Client: Which residue stands out at this site on Ribonuclease VapC?

Consultant: A helix isoleucine, which the starting nanobody reaches with both CDR2 and CDR3. Nothing here is measured: every structure and every effect on binding is a computed prediction.

Client: The target sequence is: MSKSVHPSEMWVDSNVLLRLITGDPPKQAEEVAQLAEYLDRGLVSLRVPAIVFAELCWVLESFYGKHPTEIAKVLEQLTEVKGLEIEEKEIVLEALRDFDEQHVDYIDAYIAAKARHSKCPTVLTWNQKHFRRLQVGHVTPGDVLRSGE

The starting nanobody is: QVQLQESGGGLVQAGGSLRLSCAASGRTISDLNMGWFRKAPGKEREFVAAIGAFGDRIYYADSVKGRFAFSRDNAKNTVYLQMNSLKPEDTAVYYCVATENLLYRLPLPSGYDYWGQGTQVTVSS

Co-folded model of the target and the binder:
Amino acid sequence: MSKSVHPSEMWVDSNVLLRLITGDPPKQAEEVAQLAEYLDRGLVSLRVPAIVFAELCWVLESFYGKHPTEIAKVLEQLTEVKGLEIEEKEIVLEALRDFDEQHVDYIDAYIAAKARHSKCPTVLTWNQKHFRRLQVGHVTPGDVLRSGE
Amino acid sequence: QVQLQESGGGLVQAGGSLRLSCAASGRTISDLNMGWFRKAPGKEREFVAAIGAFGDRIYYADSVKGRFAFSRDNAKNTVYLQMNSLKPEDTAVYYCVATENLLYRLPLPSGYDYWGQGTQVTVSS
Repeated sequence: MSKSVHPSEMWVDSNVLLRLITGDPPKQAEEVAQLAEYLDRGLVSLRVPAIVFAELCWVLESFYGKHPTEIAKVLEQLTEVKGLEIEEKEIVLEALRDFDEQHVDYIDAYIAAKARHSKCPTVLTWNQKHFRRLQVGHVTPGDVLRSGE
Repeated sequence: QVQLQESGGGLVQAGGSLRLSCAASGRTISDLNMGWFRKAPGKEREFVAAIGAFGDRIYYADSVKGRFAFSRDNAKNTVYLQMNSLKPEDTAVYYCVATENLLYRLPLPSGYDYWGQGTQVTVSS
């Protein structure tokens, strides 16, 4: 059953969220911050794809020079913004925690989180050190080929 | 719990300078968005300056741009407001403010969770 009145619903790209996070450049950041009032009032609702968090982590670390602890903290706050609908929120939060605490790339943390929440909790990878830190089952392509004999 | 303690207010002649300090406790200022507001008698609270913990961008009210400089010292857990070329119109109680919401940057008082008790700045003509 749907309501006859809808708030404006849109998907949001990473650059809009980046302006909210960084405050740079100031004019765009001011506009996005004022949009937060619309979110709070329920006048607009924004859907955030899970992949956006991978881009945000990369940009904030590689371009803005921020430490994973700082990044995880602000992105966790982003997931709590009223009016933002976070795709795969539980997995995103788990990946952000591991990104901060396990010294791994966000994407590896995300893959590990996906595997842990699935019925097939094993990751095919050559990066055994990272996935060992993430405490998820893992095998190399060589392992698979040898077991096929 | 964040506590904010301002200092550095006082009486100064027009054209003079003062530096306000705000020492924070309970949280590191790298985890806070911080700012300054001021209240003159008969006027509403006025935004002065703000700095976000995550970004490096400092925001100033038009009335103080070029005269005031906001800065922070993470090692001392303190923010500063350097006020130069002071005018009688700058006379007010100055409040240090903070919020744990790292995404809030609007110049509205309602967005800041923590307020200092204020320090009086008086600029004589």

Consultant: Numbering runs sequentially along each chain, without an antibody scheme. That isoleucine is the target's Ile21. Swapped residues are always the binder's, and the partners I name for them are the target's.

Client: The first candidate is Gly52Met in CDR2, where the glycine has no lasting contact. Would you keep it or drop it?

Consultant: Keep it; predicted binding improves greatly, making this the running best. Met52 rests against Thr22, probably filling space that glycine leaves empty.

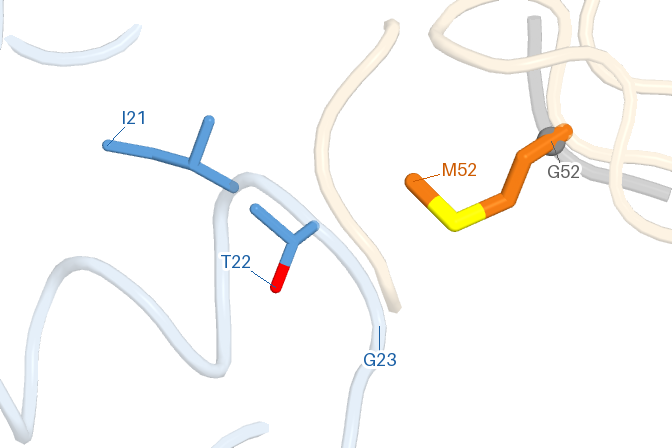
Gly52Met near target Ile21, Thr22 and Gly23, with the old side chain gray, the new one orange and target residues blue. These views use one predicted model apiece and draw its polar contacts as dashes; only those that persist from model to model count as bonds in the text.

Client: In CDR3, Tyr104 pairs its backbone with Leu20's and lies against Leu20, Gly23, Ala29 and Ala33, while Ser110 hydrogen-bonds to Glu37. Do Tyr104Lys and Ser110Asp push affinity up or down?

Consultant: Sharply down in the prediction, with no reliable pose. Lysine may suit that nonpolar patch poorly, and aspartate could repel Glu37.

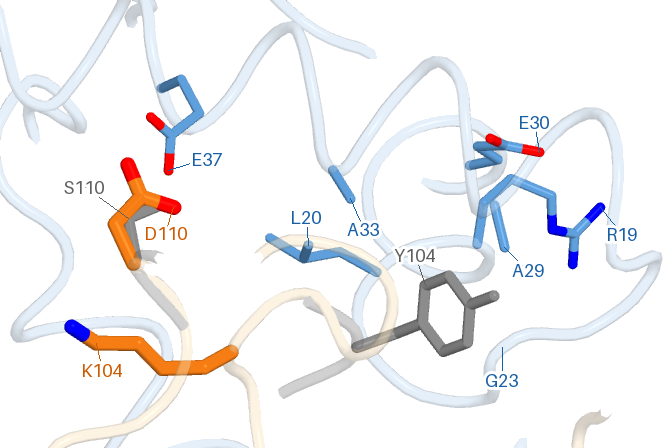
Tyr104Lys and Ser110Asp overlaid on the earlier pose, near target Leu20, Ala33 and Glu37.

Client: Asp31 in CDR1 forms a salt bridge with Lys73, and Pro107 in CDR3 grazes Glu30. How do Asp31Ser and Pro107Tyr change affinity?

Consultant: They probably lower it a lot. Tyr107 leans on Glu30, but the bridge goes and binder Leu108 leaves Ala33. Losing proline's rigidity may unsettle the loop.

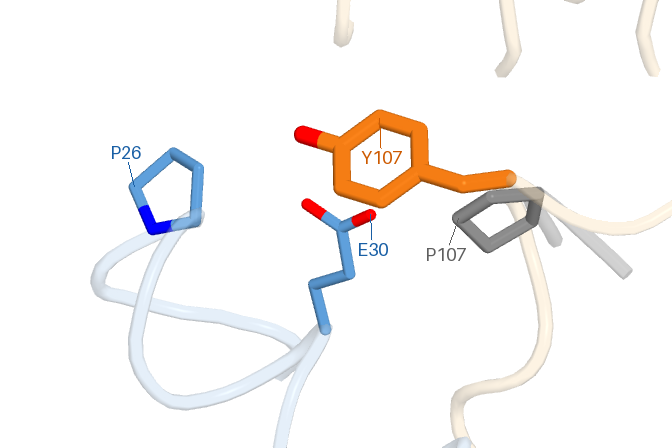
Pro107Tyr beside target Pro26 and Glu30.

Client: Phe54 in CDR2 nestles among Ile21, Leu60, Lys66, Glu70 and Val74. Do Phe54His and Tyr104Ser, at the Leu20 patch, make a better or worse binder?

Consultant: A far worse one, by prediction, and its placement is uncertain. Both swaps put smaller, more polar groups on greasy surfaces, so either could be responsible.

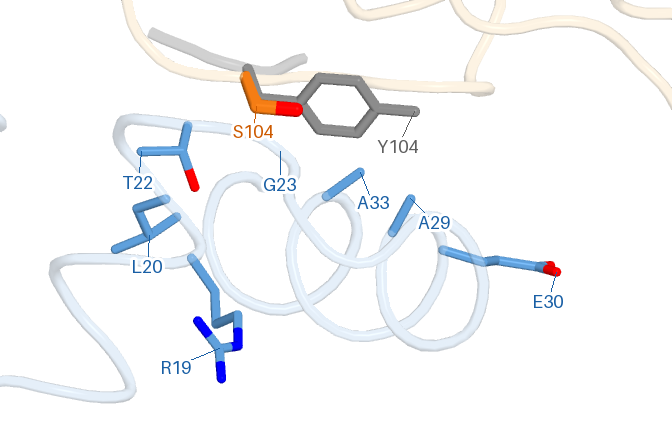
Tyr104Ser near target Leu20, Gly23, Ala29 and Ala33.

Client: Tyr59 in CDR2 hydrogen-bonds to the backbone of Thr22 and Gly23 and covers Gly23 and Pro26. Arg105 in CDR3 pairs with Asp40. Do Tyr59Gln and Arg105Val leave binding unchanged?

Consultant: Yes, about unchanged in the model, so neither is adopted. Neither new residue holds a contact, though binder Arg57 gains a hydrogen bond to Gly23's backbone, which may compensate.

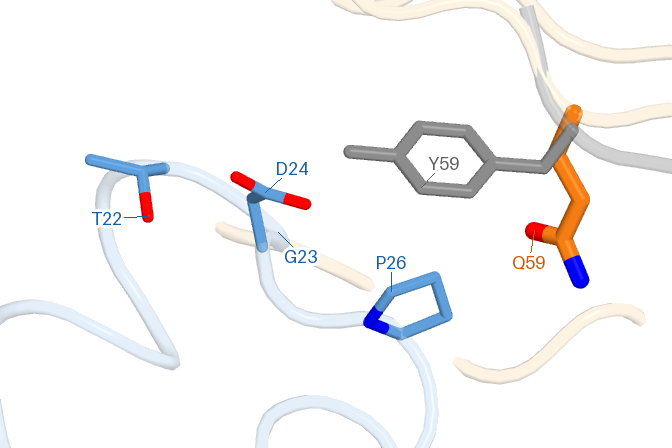
Tyr59Gln beside target Thr22, Gly23 and Pro26.

Client: Arg57 in CDR2 bridges to Asp24 and touches Pro26. Would you keep Arg57Leu with Tyr59Arg, replacing that tyrosine over Gly23?

Consultant: Either way; predicted binding hardly shifts, and the running best stands. Leu57 touches Gly23, while Arg59 takes over the Asp24 bridge, meets Pro26 and bonds to Gly23's backbone. The charge's job seems to pass between neighbours.

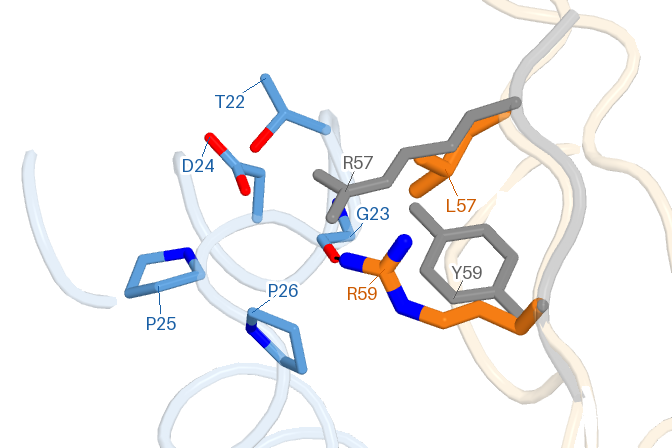
Arg57Leu and Tyr59Arg near target Gly23, Asp24 and Pro26.

Client: Leu102 in CDR3 lies against Lys73 and Gln77, with a backbone hydrogen bond to Gln77. What is your view of Leu102Thr plus Phe54Arg in the Ile21 pocket: up or down?

Consultant: Predicted affinity goes far down, and no dependable pose emerges. Arginine would bring charge into a largely nonpolar pocket near Lys66, and threonine offers less surface than leucine.

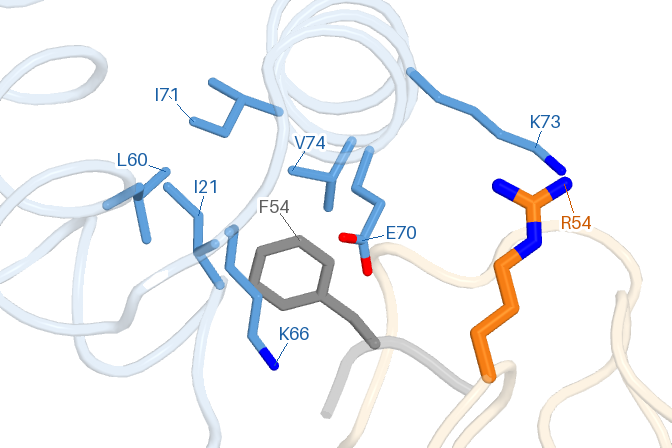
Phe54Arg overlaid on the earlier pose, among target Ile21, Leu60, Lys66 and Val74.

Client: Glu100 in CDR3 makes a backbone hydrogen bond to Gln77, and Tyr104 covers Leu20. What do Glu100Leu and Tyr104Phe do to affinity?

Consultant: They probably lower it. Yet both backbone bonds survive, and Phe104 keeps the tyrosine's partners and adds Val32. The contacts don't explain this loss.

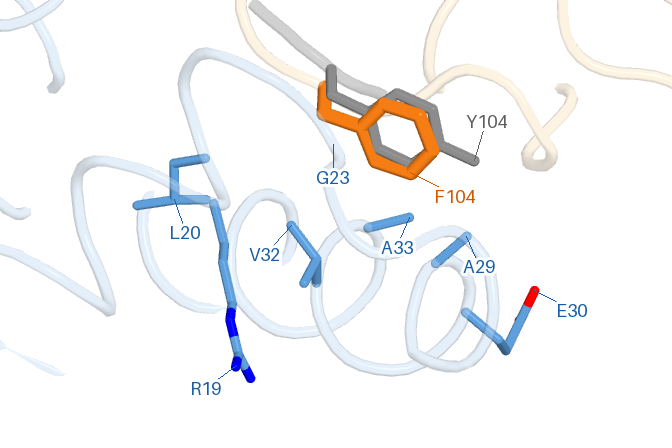
Tyr104Phe near target Leu20, Ala29, Val32 and Ala33.

Client: Better or worse with Tyr59Phe and Leu102Phe, where the old residues sit by Gly23 and Gln77 respectively?

Consultant: Worse, the model says. Phe59 loses the hydrogen bonds and retains only Gly23. Phe102 reaches Val74, Gln77, Leu78 and Val81, but the backbone bonds from binder positions 100 and 102 to Gln77 vanish, and binder Leu103 leaves Ile21 and Leu78. The larger ring may displace the loop.

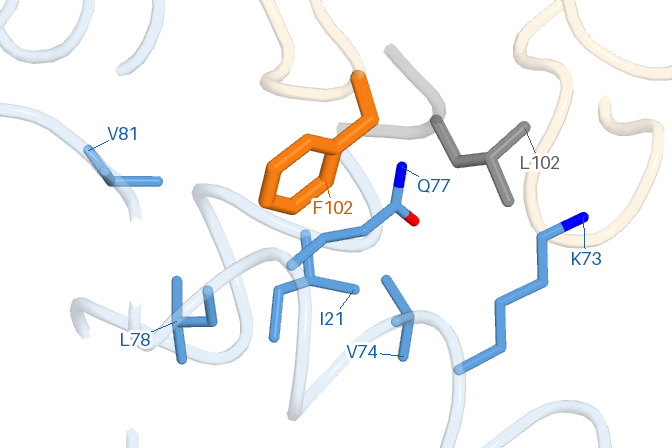
Leu102Phe near target Val74, Gln77, Leu78 and Val81.

Client: Asn101 in CDR3 just brushes Gln77, and Arg105 has its Asp40 bridge. Does binding stay the same with Asn101Gln and Arg105Phe?

Consultant: No, predicted binding goes up, and both enter the running best. Gln101 still only brushes Gln77, while Phe105 settles on Leu20, Ala33 and Ala36. Covering that nonpolar surface plausibly outweighs the bridge, though neither swap appears alone. The gain comes despite binder Asp31 losing Lys73 and binder Ser110 losing Glu37.

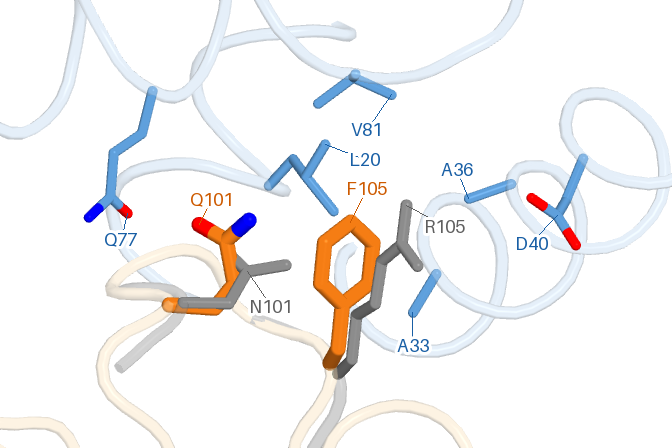
Arg105Phe and Asn101Gln near target Leu20, Ala33, Ala36 and Gln77.

Client: Arg57 pairs with Asp24, and Tyr104 now lies on Leu20, Gly23, Ala29 and Glu30. Keep or drop Arg57Lys with Tyr104Gln?

Consultant: Drop them; predicted binding suffers badly, with no trustworthy pose. Lysine preserves the charge, so I suspect the missing ring at 104, without proof.

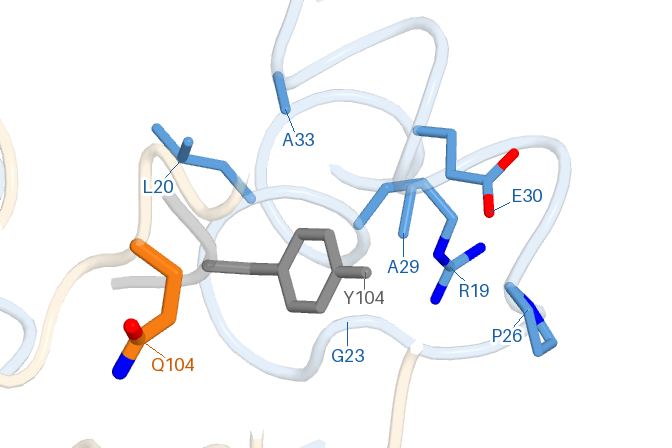
Tyr104Gln near target Leu20, Gly23, Ala29 and Glu30.

Client: Does Tyr104Phe alone, on that same patch, move affinity up or down?

Consultant: Neither direction, the prediction suggests, so tyrosine stays. Phe104 holds the same contacts and adds Ala33, so the hydroxyl looks dispensable. That casts suspicion on Glu100Leu in the earlier pairing, although the background differs.

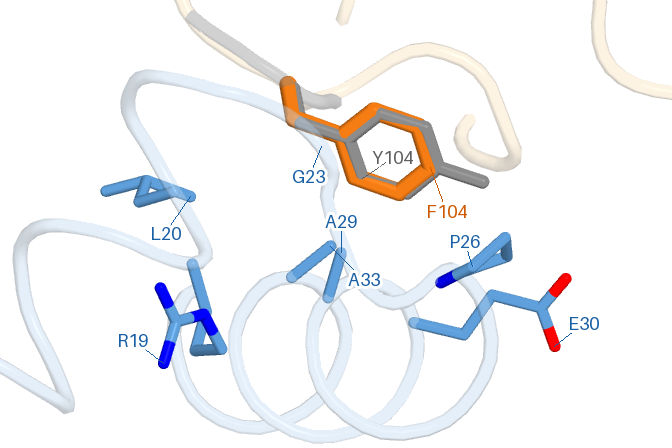
Tyr104Phe near target Leu20, Ala29, Glu30 and Ala33.

Client: Leu102 currently touches Lys73, Val74 and Gln77, and Tyr104 still covers Leu20. How does affinity respond to Leu102Phe with Tyr104Gly?

Consultant: It probably falls steeply, and the model cannot place the binder with confidence. Glycine would uncover the Leu20 patch and loosen the loop, while phenylalanine may crowd position 102.

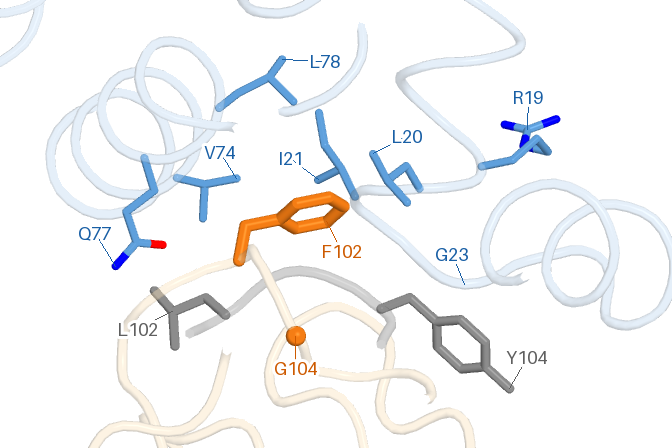
Leu102Phe and Tyr104Gly near target Leu20, Val74, Gln77 and Leu78.

Client: Leu103 in CDR3 sits among Leu20, Ile21 and Leu78, and Phe54 meets Ile21 too. How do you assess Phe54Thr with Leu103Phe?

Consultant: As a much worse predicted binder, lacking a credible pose. Threonine may underfill one pocket while phenylalanine overfills the other.

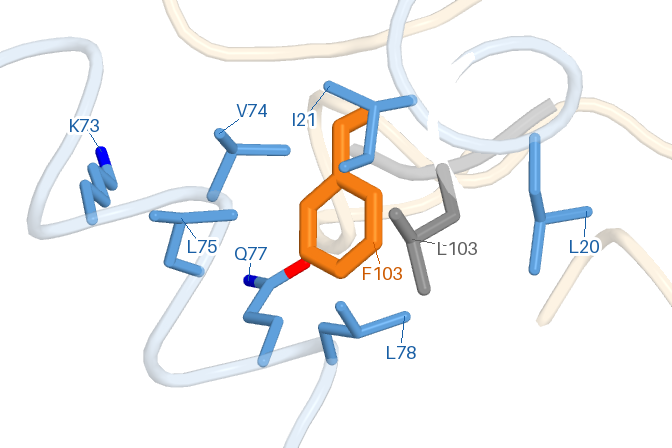
Leu103Phe overlaid on the earlier pose, among target Leu20, Ile21 and Leu78.

Client: Gly55 in CDR2 scarcely reaches Lys66. Is binding unchanged by Gly55Ile together with Tyr104Phe over Leu20?

Consultant: No, it rises in the model, and both join the running best. Ile55 rests on Tyr64, and Phe104 retains the tyrosine's contacts. Elsewhere in the binder, Met52 adds Gly23, Phe54 makes a backbone hydrogen bond to Lys66, and Gln101 closes on Gln77. Since Tyr104Phe alone is neutral, the isoleucine's added nonpolar contact is the likely source.

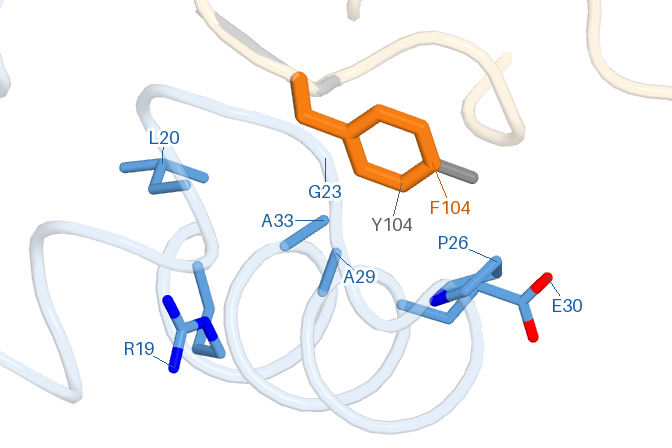
Tyr104Phe near target Leu20, Gly23, Ala29 and Glu30.

Client: Leu108 in CDR3 touches Ala33 and Glu37, and Phe54's pocket includes Leu60. Would you keep Phe54Tyr with Leu108Trp?

Consultant: Drop them; computed binding is much weaker. Tyr54 gains a hydrogen bond to Glu70's backbone but loses Leu60, while Trp108 lies on Glu30, Ala33 and Gln34. The pocket may resist a hydroxyl, or tryptophan may be too bulky.

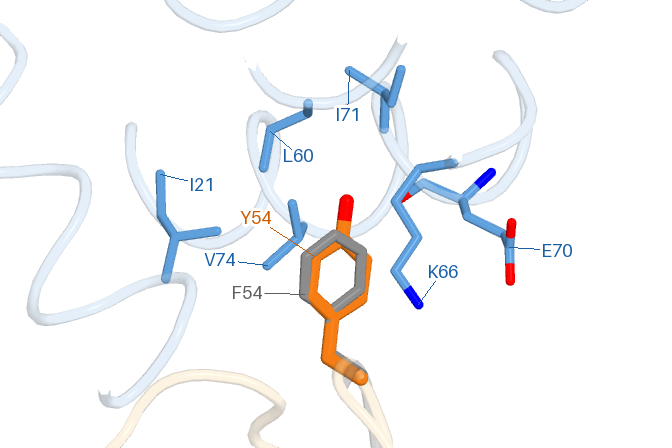
Phe54Tyr among target Ile21, Leu60, Lys66 and Glu70.

Client: Up or down for Phe54Lys and Arg57Asn, replacing the ring by Ile21 and the partner of Asp24?

Consultant: Far down, as predicted, with no settled pose. Lysine would put charge in the pocket, and asparagine cannot form the salt bridge; either could contribute.

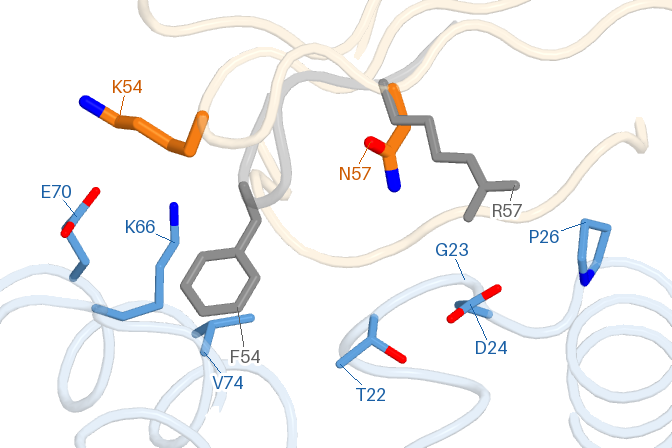
Phe54Lys and Arg57Asn overlaid on the earlier pose, near target Asp24, Lys66 and Val74.

Client: Tyr59 still bonds to the backbone of Thr22 and Gly23 and covers Pro26. How does Tyr59Lys change affinity?

Consultant: It probably lowers it greatly. Lys59 finds no stable partner, and binder Phe105 slips off Leu20 and Ala36. Glutamine also loses the tyrosine's contacts, without a net penalty in its earlier pairing, so their loss doesn't fully explain this result.

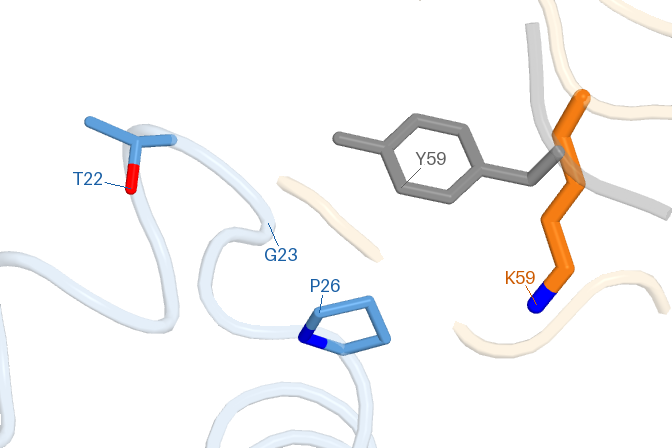
Tyr59Lys beside target Thr22, Gly23 and Pro26.

Client: Which design is best overall?

Consultant: The one carrying Gly52Met, Gly55Ile, Asn101Gln, Tyr104Phe and Arg105Phe. It is predicted to bind far better than the start, with a confidently modelled interface.

Its sequence is: QVQLQESGGGLVQAGGSLRLSCAASGRTISDLNMGWFRKAPGKEREFVAAIMAFIDRIYYADSVKGRFAFSRDNAKNTVYLQMNSLKPEDTAVYYCVATEQLLFFLPLPSGYDYWGQGTQVTVSS

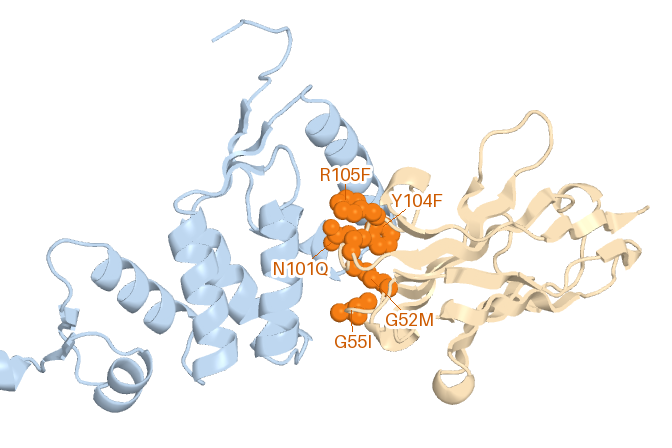
The final complex, with the target pale blue, the binder pale orange and side chains that differ from the start as orange spheres.

Client: What does this target want from a binder?

Consultant: The predictions favor nonpolar side chains fitted around the target's Leu20 and Ile21. In CDR2, that means phenylalanine at 54 in the Ile21 pocket, with methionine at 52 on Thr22 and isoleucine at 55 on Tyr64. In CDR3, it means leucines at 102 and 103, phenylalanine or tyrosine at 104, and probably phenylalanine at 105, with the backbone bonds to the target's Leu20 and Gln77 intact. At the edge, they favor an arginine reaching the target's Asp24, and tyrosine is the safest choice at 59.

They argue against lysine at 59, polar or small replacements at 54 and 104, and larger rings at 102 and 103. Only the lysine warning rests on a lone swap; the others come from pairs and are less certain.